Mutating a minibinder against a Levilactobacillus brevis DUF5776 domain-containing protein

The target is a DUF5776 domain-containing protein from Levilactobacillus brevis: MVSHGHSSPKYVMAKGALNRYQTVNLDKKNRHYQRKQRAIFKVSYTDYSRNTSNRLTGVKRYKVAGGYISGNPRLVTNLYYQGRPHSRQVRVIARSGIRGYQHQNLTGRSYKIPKGKVLKIRRIIVRNGLVNRYQLTNGHYITANKTFVKTK

The starting minibinder is: MSELQKFIAKLMSLAFRLEDADAEYAIFDTLIDILVAIDELEAYINSSGSSSDDKDFAKKLEDAFEELNSSGMLDKKNIKKFLKDFRKLLKKKQ

Modelled complex:
């Protein structure tokens, strides 16, 4: 029953409405997140349900602050890549675009980059084991968040 | 400057960045950076033989973030309330 830890995503976002539950079996709701809330969670570890005895293994759950949420990829998604992509190109997929920033912490002078633009990456920046930022070939920095940019 | 004070300065800087964010992706990405920074602070506190006051401080930061998370992170009123509560916690510990 020990299958959590390093294989767990670190940060996930709800893709739609989502409940948090008191137990790993998702049997007692203790919080509701509406789709418009775009709830994000730190995952402490991956766990598995124990009330699905007709399966060889339980159903994947994520332990979060205050309880458990579904681990179903149709309900939650990773926010960042956990391994370095081979591609040095990304496309902006955010509907309103993104901005390129002077500084790595996404501060300073910035400029708008529209949806659909393909950007060349000079450097891939890892924070806490996750691909967190890209430095563009023009020296500016962008988010590497998978909901806003996609590797080609 | 103590290690704890460095974390507080980082969190305060992120609060300013959140206040200045004017687009959905900037707000969301800043909130993720705040979540990560709270996680890093908790890791430091747990590794350092910290006081109960330090643990309580970290818990209160987590609770403030969770309240924003559950009430709607992209709502300007909710963000303003979060910033008020968050800065109050940081100033008290500073």

All structures and binding effects described here are computed, not measured.

The first mutant is D29T+I32M+L35V, on binder helix 2. Asp29 forms a salt bridge with target Arg133, while Ile32 and Leu35 cover the target's Tyr11, Ile40, Leu79 and Tyr80. Predicted affinity is far lower. No reliable pose emerges, perhaps because a charge pair and hydrophobic packing are disturbed together.

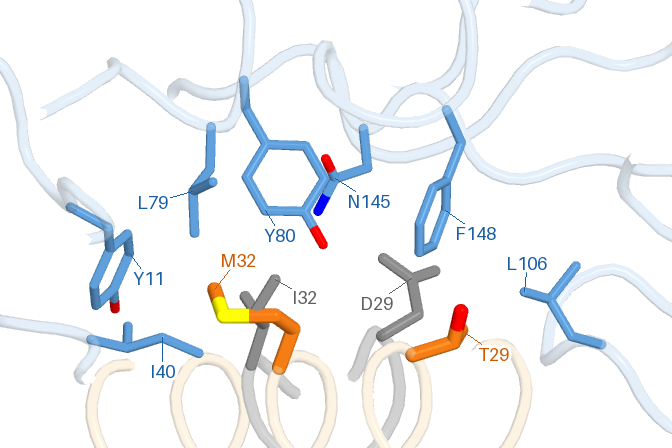
I32M and D29T, with old side chains gray and new ones orange, near target Ile40, Tyr80 and Leu106 in blue. Throughout, dashed lines are the polar contacts of just the one model drawn; a bond that most other predictions lack is treated as absent in the text.

In V36M+M73L, the original Val36 touches target Tyr11, and the loop residue Met73 rests on target Ala39 and Ile40. The modelled interaction gets much stronger, making this the parent sequence. Met36 additionally reaches target Tyr80 and Arg127, while Leu73 keeps Ile40 and forms a backbone hydrogen bond with target Gln37. Longer reach and a better seated loop may both contribute.

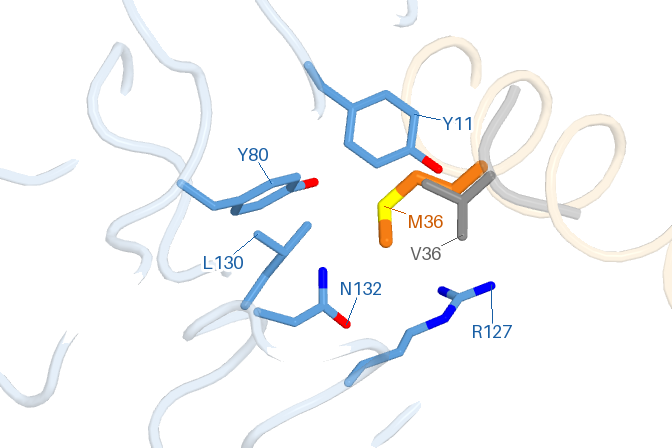
V36M beside target Tyr11, Tyr80 and Arg127.

I32H+D39Q replaces the isoleucine on target Ile40, Leu79 and Tyr80 and the aspartate bonded to target Tyr11 and Lys42. This is a much poorer predicted binder, with no dependable pose. Polar histidine probably suits that hydrophobic patch badly, and glutamine cannot form the salt bridge.

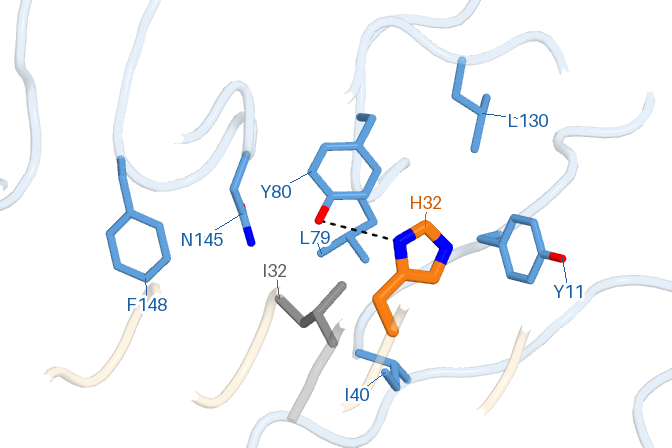
I32H among target Ile40, Leu79 and Tyr80.

Next comes F28Y+L31A+E66I. Phe28 lies against target Met13, Ile40 and Phe148, Leu31 grazes Ile40, and Glu66 on helix 3 pairs with target Arg20 and Arg31. The combination is predicted to be strongly deleterious. None of the replacements makes more than a glancing contact, so lost packing and lost salt bridges are both plausible causes.

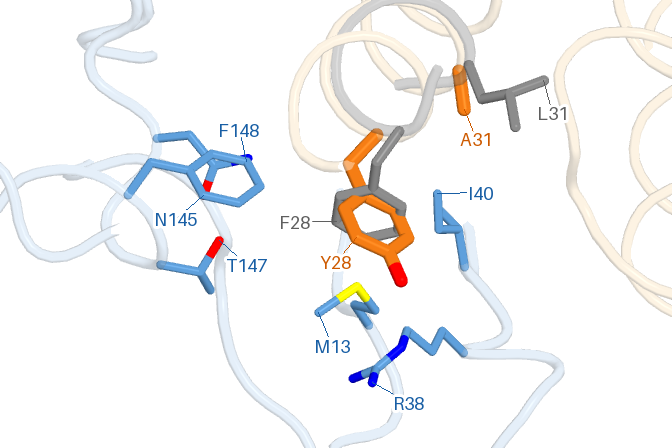
F28Y and L31A near target Met13, Ile40 and Phe148.

E24Q+N69Y alters Glu24, which pairs with target Arg38 and Arg95, and Asn69, which hydrogen-bonds to the backbone of target Ile40. Predicted affinity falls sharply, and the binder cannot be placed with confidence. The missing charge or the tyrosine's bulk could be responsible.

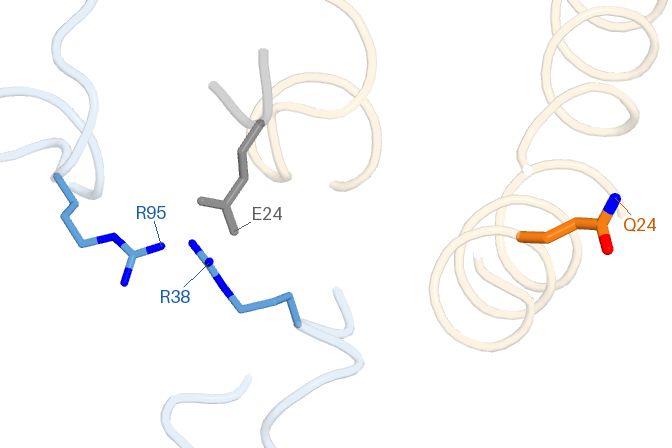
E24Q, laid onto the parent's pose, near target Arg38 and Arg95.

I32F+D39Y returns to Ile32 on the target's hydrophobic patch and Asp39 beside target Tyr11 and Lys42. The modelled interaction gets weaker. Phe32 retains target Ile40 and Leu79 but misses Tyr80, and Tyr39 merely leans on Lys42. Aromatic bulk apparently does not repay the lost salt bridge and hydrogen bond.

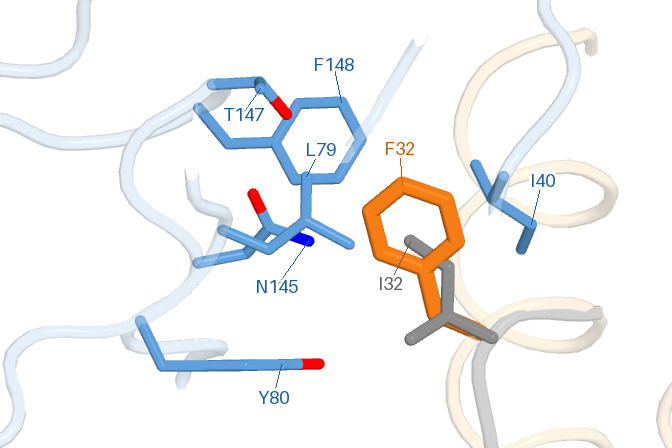
I32F with target Ile40, Leu79 and Tyr80.

F28I+A37T+E62D changes the ring on target Met13, Ile40 and Phe148, an alanine brushing target Arg127, and a glutamate against target Ala65. It is predicted to be neutral, so the parent sequence stays. Ile28 keeps only Phe148, Thr37 hydrogen-bonds to Arg127, and Asp62 leaves Ala65. The new bond may offset the reduced packing.

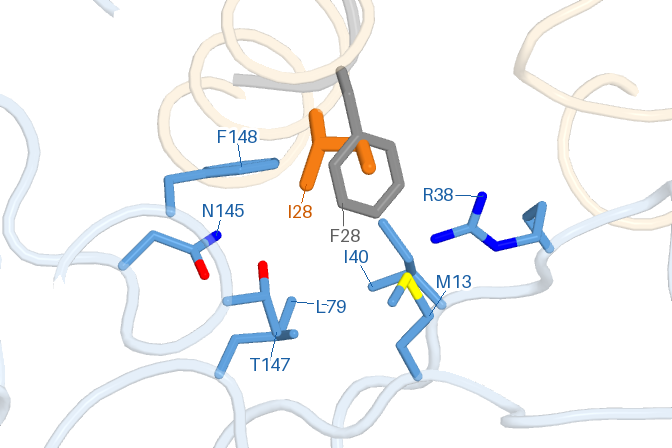
F28I near target Met13, Ile40 and Phe148.

In R17Y+E24D+M36R, the old Arg17 bonds to the backbone of target Asn105, Glu24 pairs with two target arginines, and Met36 spans target Tyr11, Tyr80 and Arg127. Predicted affinity is much lower. Tyr17 still engages Asn105, but the shorter Asp24 loses both salt bridges. Arg36 gives up the tyrosines and puts a positive charge near Arg127, which likely repels it.

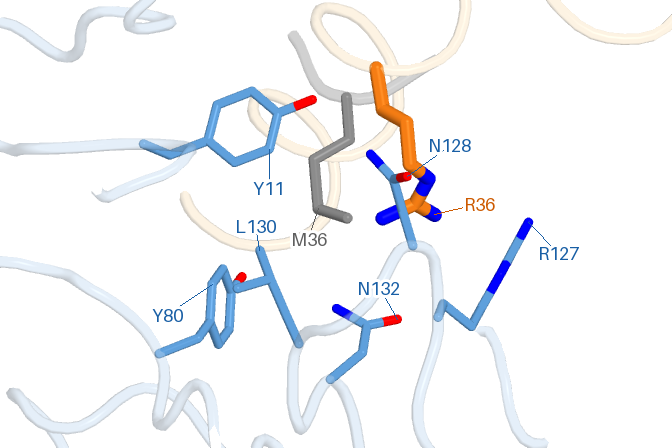
M36R beside target Tyr11, Arg127 and Asn128.

F28M+M36I+A58V replaces Phe28, on target Met13, Ile40 and Phe148, along with Met36, on the target's tyrosines and Arg127, and Ala58, which has no stable contact. The mutant is a poorer predicted binder. Met28 holds only Phe148, Ile36 touches target Tyr11 and Asn128, and Val58 stays clear. Thinner packing at either interface position could explain it.

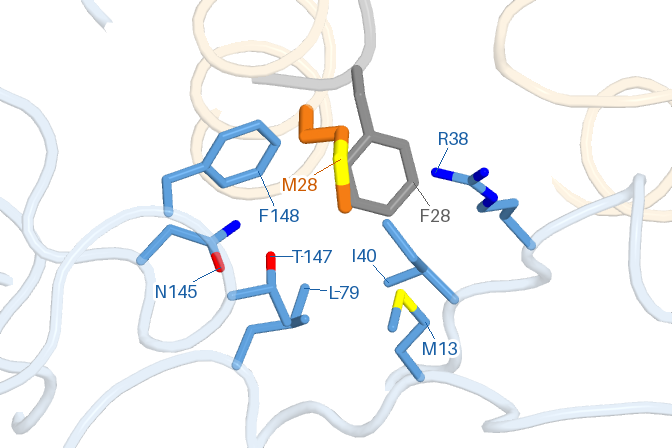
F28M with target Met13, Ile40 and Phe148.

D39T+S70N+G72A involves Asp39, paired with target Lys42, Ser70, nestled against target Arg31, Tyr33 and Gln37, and Gly72, which skims Gln37. The modelled interaction gets far weaker. Thr39 still bonds to target Tyr11 but loses the salt bridge, Asn70 loses the serine's hydrogen bonds, and Ala72 adds little. These polar losses probably add up.

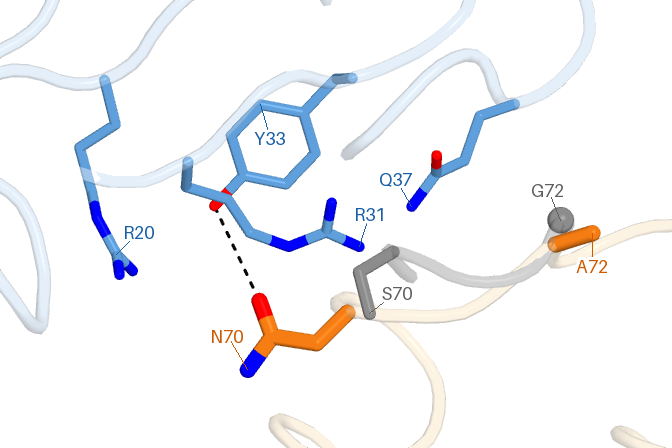
S70N and G72A near target Arg31, Tyr33 and Gln37.

In Y25E+S70G+S71L, the outgoing Tyr25 lies on target Ile98, Arg99 and Phe148, Ser70 bonds to target Arg31 and Gln37, and Ser71 hardly reaches Gln37. The set is predicted to be beneficial and joins the parent sequence. Glu25 packs against Ile98 and Phe148 while hydrogen-bonding to target Tyr101 and the Arg99 backbone. Gly70 retains only the backbone bond to Gln37, and Leu71 remains peripheral. The glutamate's bonds are a plausible source of the gain, though its effect is not isolated.

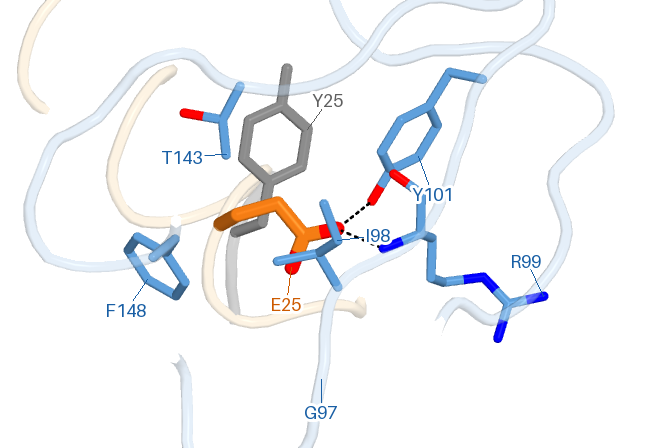
Y25E, with the old binder laid onto the new pose, near target Ile98, Arg99 and Tyr101.

D29A+N69V removes Asp29, bonded to target Tyr80, Arg133, Thr143 and Asn145, and Asn69, bonded to the target's Ile40 backbone. Predicted affinity is about unchanged, and neither mutation is kept. Ala29 makes only faint contact, while Val69 rests on target Tyr33 and Ala39. New packing may compensate, but the contacts do not really explain this tolerance.

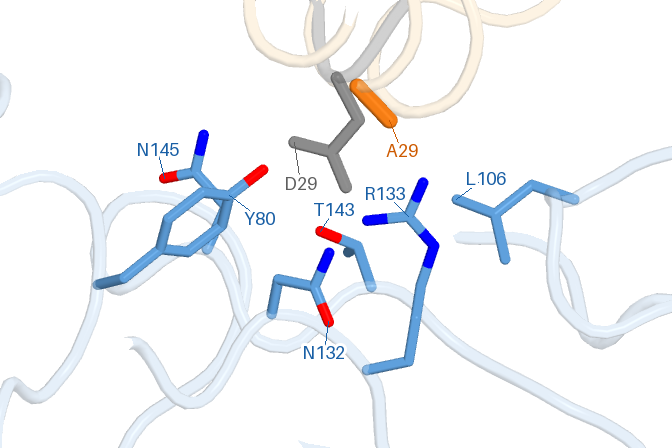
D29A among target Tyr80, Arg133, Thr143 and Asn145.

N69L+L73W swaps the same asparagine and the loop leucine that meets target Gln37 and Ile40. The pair is predicted to be deleterious. Both new residues contact Ile40, and Trp73 also engages target Arg38, but binder Glu66 loses its salt bridges to target Arg20 and Arg31. Accommodating the added bulk may shift helix 3.

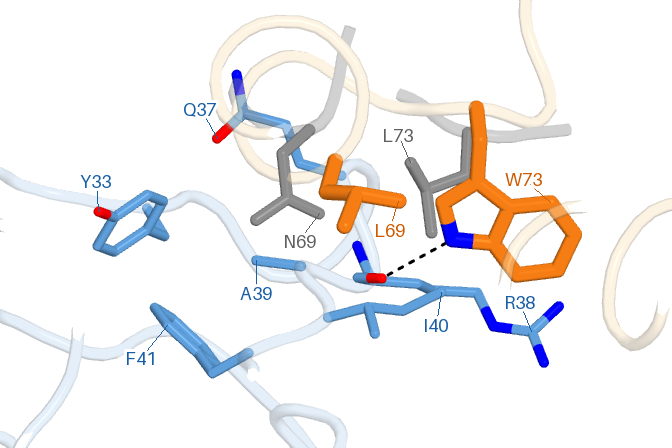
N69L and L73W along target Gln37, Arg38, Ala39 and Ile40.

With M1E+E24P+I32F, the residues replaced are Met1, away from the interface, Glu24, on target Arg38 and Phe148, and Ile32, on target Leu79 and Tyr80. Predicted affinity is lower. Glu1 remains free, Pro24 loses the Arg38 salt bridge, and Phe32 adds target Ile40. The lost charge is a likely cause, although both mutants carrying Phe32 fare worse than their parents.

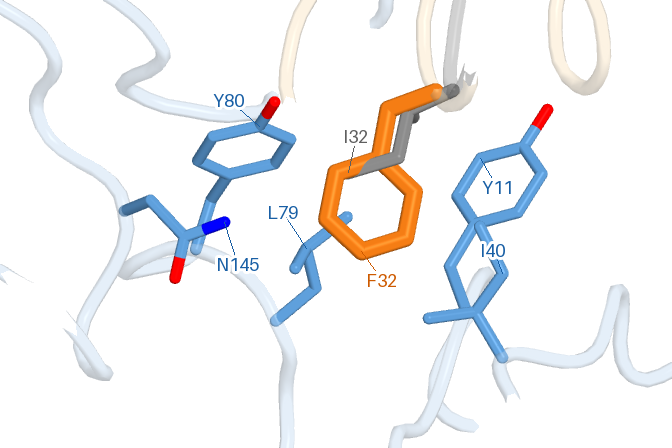
I32F near target Tyr11, Ile40, Leu79 and Tyr80.

F28I+A37T revisits Phe28, now touching target Met13, Ile40, Leu79, Asn145 and Phe148, and Ala37, which lacks a lasting contact. This is a better predicted binder and becomes the parent sequence. Ile28 keeps only Phe148, but Thr37 hydrogen-bonds to target Arg127, which also gains contacts from binder Met36 and Glu40. That cluster may outweigh the lost packing. The earlier neutral result could reflect either E62D or the different parent sequence.

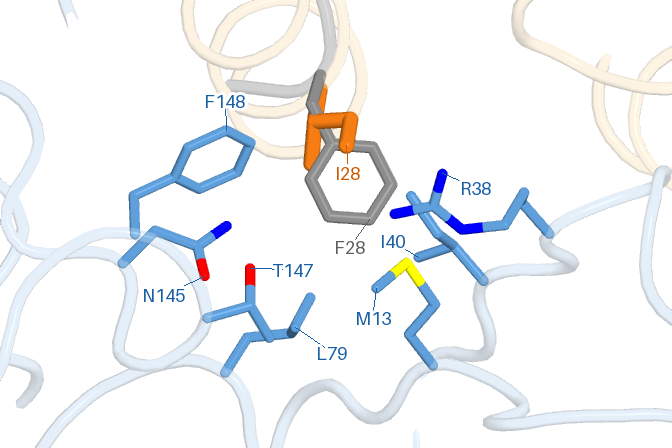
F28I beside target Met13, Leu79 and Phe148.

D39W+F65S+L73Q replaces the aspartate paired with target Lys42, a phenylalanine grazing target Ile40, and the leucine covering target Arg38, Ala39 and Ile40. The modelled interaction gets much weaker, leaving no trustworthy pose. Removing a salt bridge while making two hydrophobic residues polar probably costs too much.

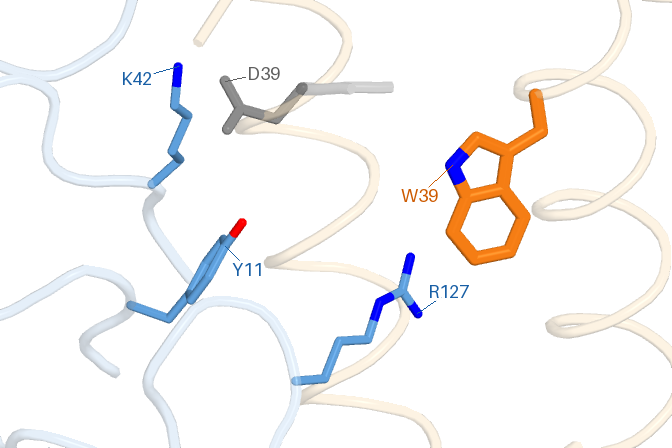
D39W, laid onto the parent's pose, near target Tyr11 and Lys42.

R17Q+E25K changes Arg17, on target Asn105, and Glu25, bonded to target Tyr101 and the Arg99 backbone. It is predicted to be severely deleterious. Without a credible pose the cause is uncertain, but lysine cannot accept the glutamate's hydrogen bonds and brings positive charge to an arginine-rich surface.

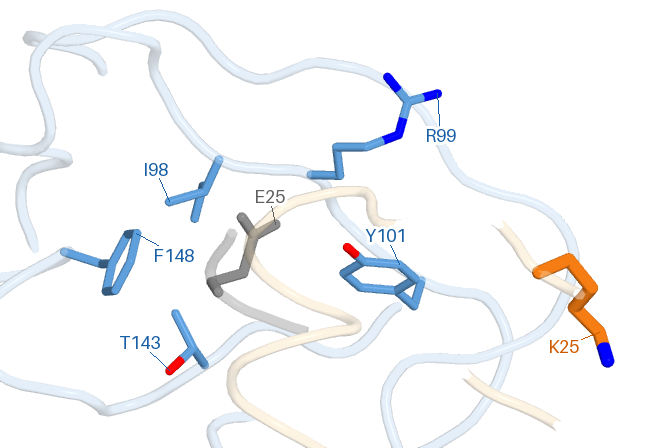
E25K, laid onto the parent's pose, near target Arg99 and Tyr101.

The best design carries Y25E+F28I+V36M+A37T+S70G+S71L+M73L and is a far better predicted binder than the start: MSELQKFIAKLMSLAFRLEDADAEEAIIDTLIDILMTIDELEAYINSSGSSSDDKDFAKKLEDAFEELNGLGLLDKKNIKKFLKDFRKLLKKKQ

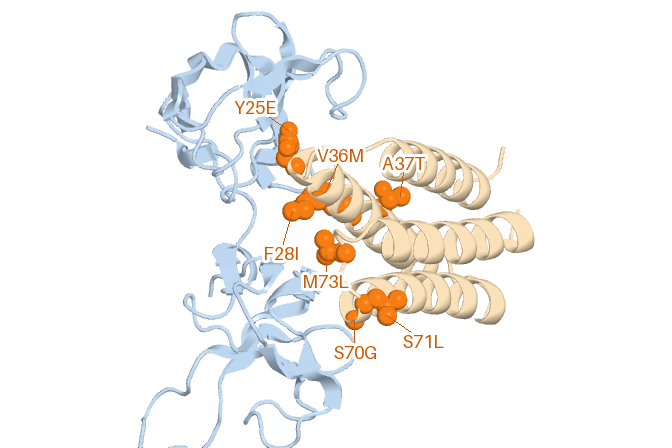
The final complex, with the target pale blue, the binder pale orange and side chains that differ from the start as orange spheres.

The predictions favor a binder with a hydrophobic center ringed by acidic and hydrogen-bonding side chains, though every mutation here is judged in combination with others. Binder Ile32, Leu35 and the long, flexible Met36 cover target Tyr11, Ile40, Leu79 and Tyr80. Isoleucine suffices at binder position 28, against target Phe148, and leucine suits position 73, over target Arg38 to Ile40.

Around that center, the favored design has carboxylates at binder positions 24, 33, 39, 40 and 66, facing the target's arginines and Lys42. Binder Glu25 accepts hydrogen bonds from target Arg99 and Tyr101, and a small hydroxyl side chain at 37 meets target Arg127. Binder Asp29 and Asn69 appear replaceable despite their contacts, at least by alanine and valine together. The predictions argue against positive charge at 25 or 36, loss of the acids at 24, 39 or 66, rings at 32, and very bulky or polar residues at 73.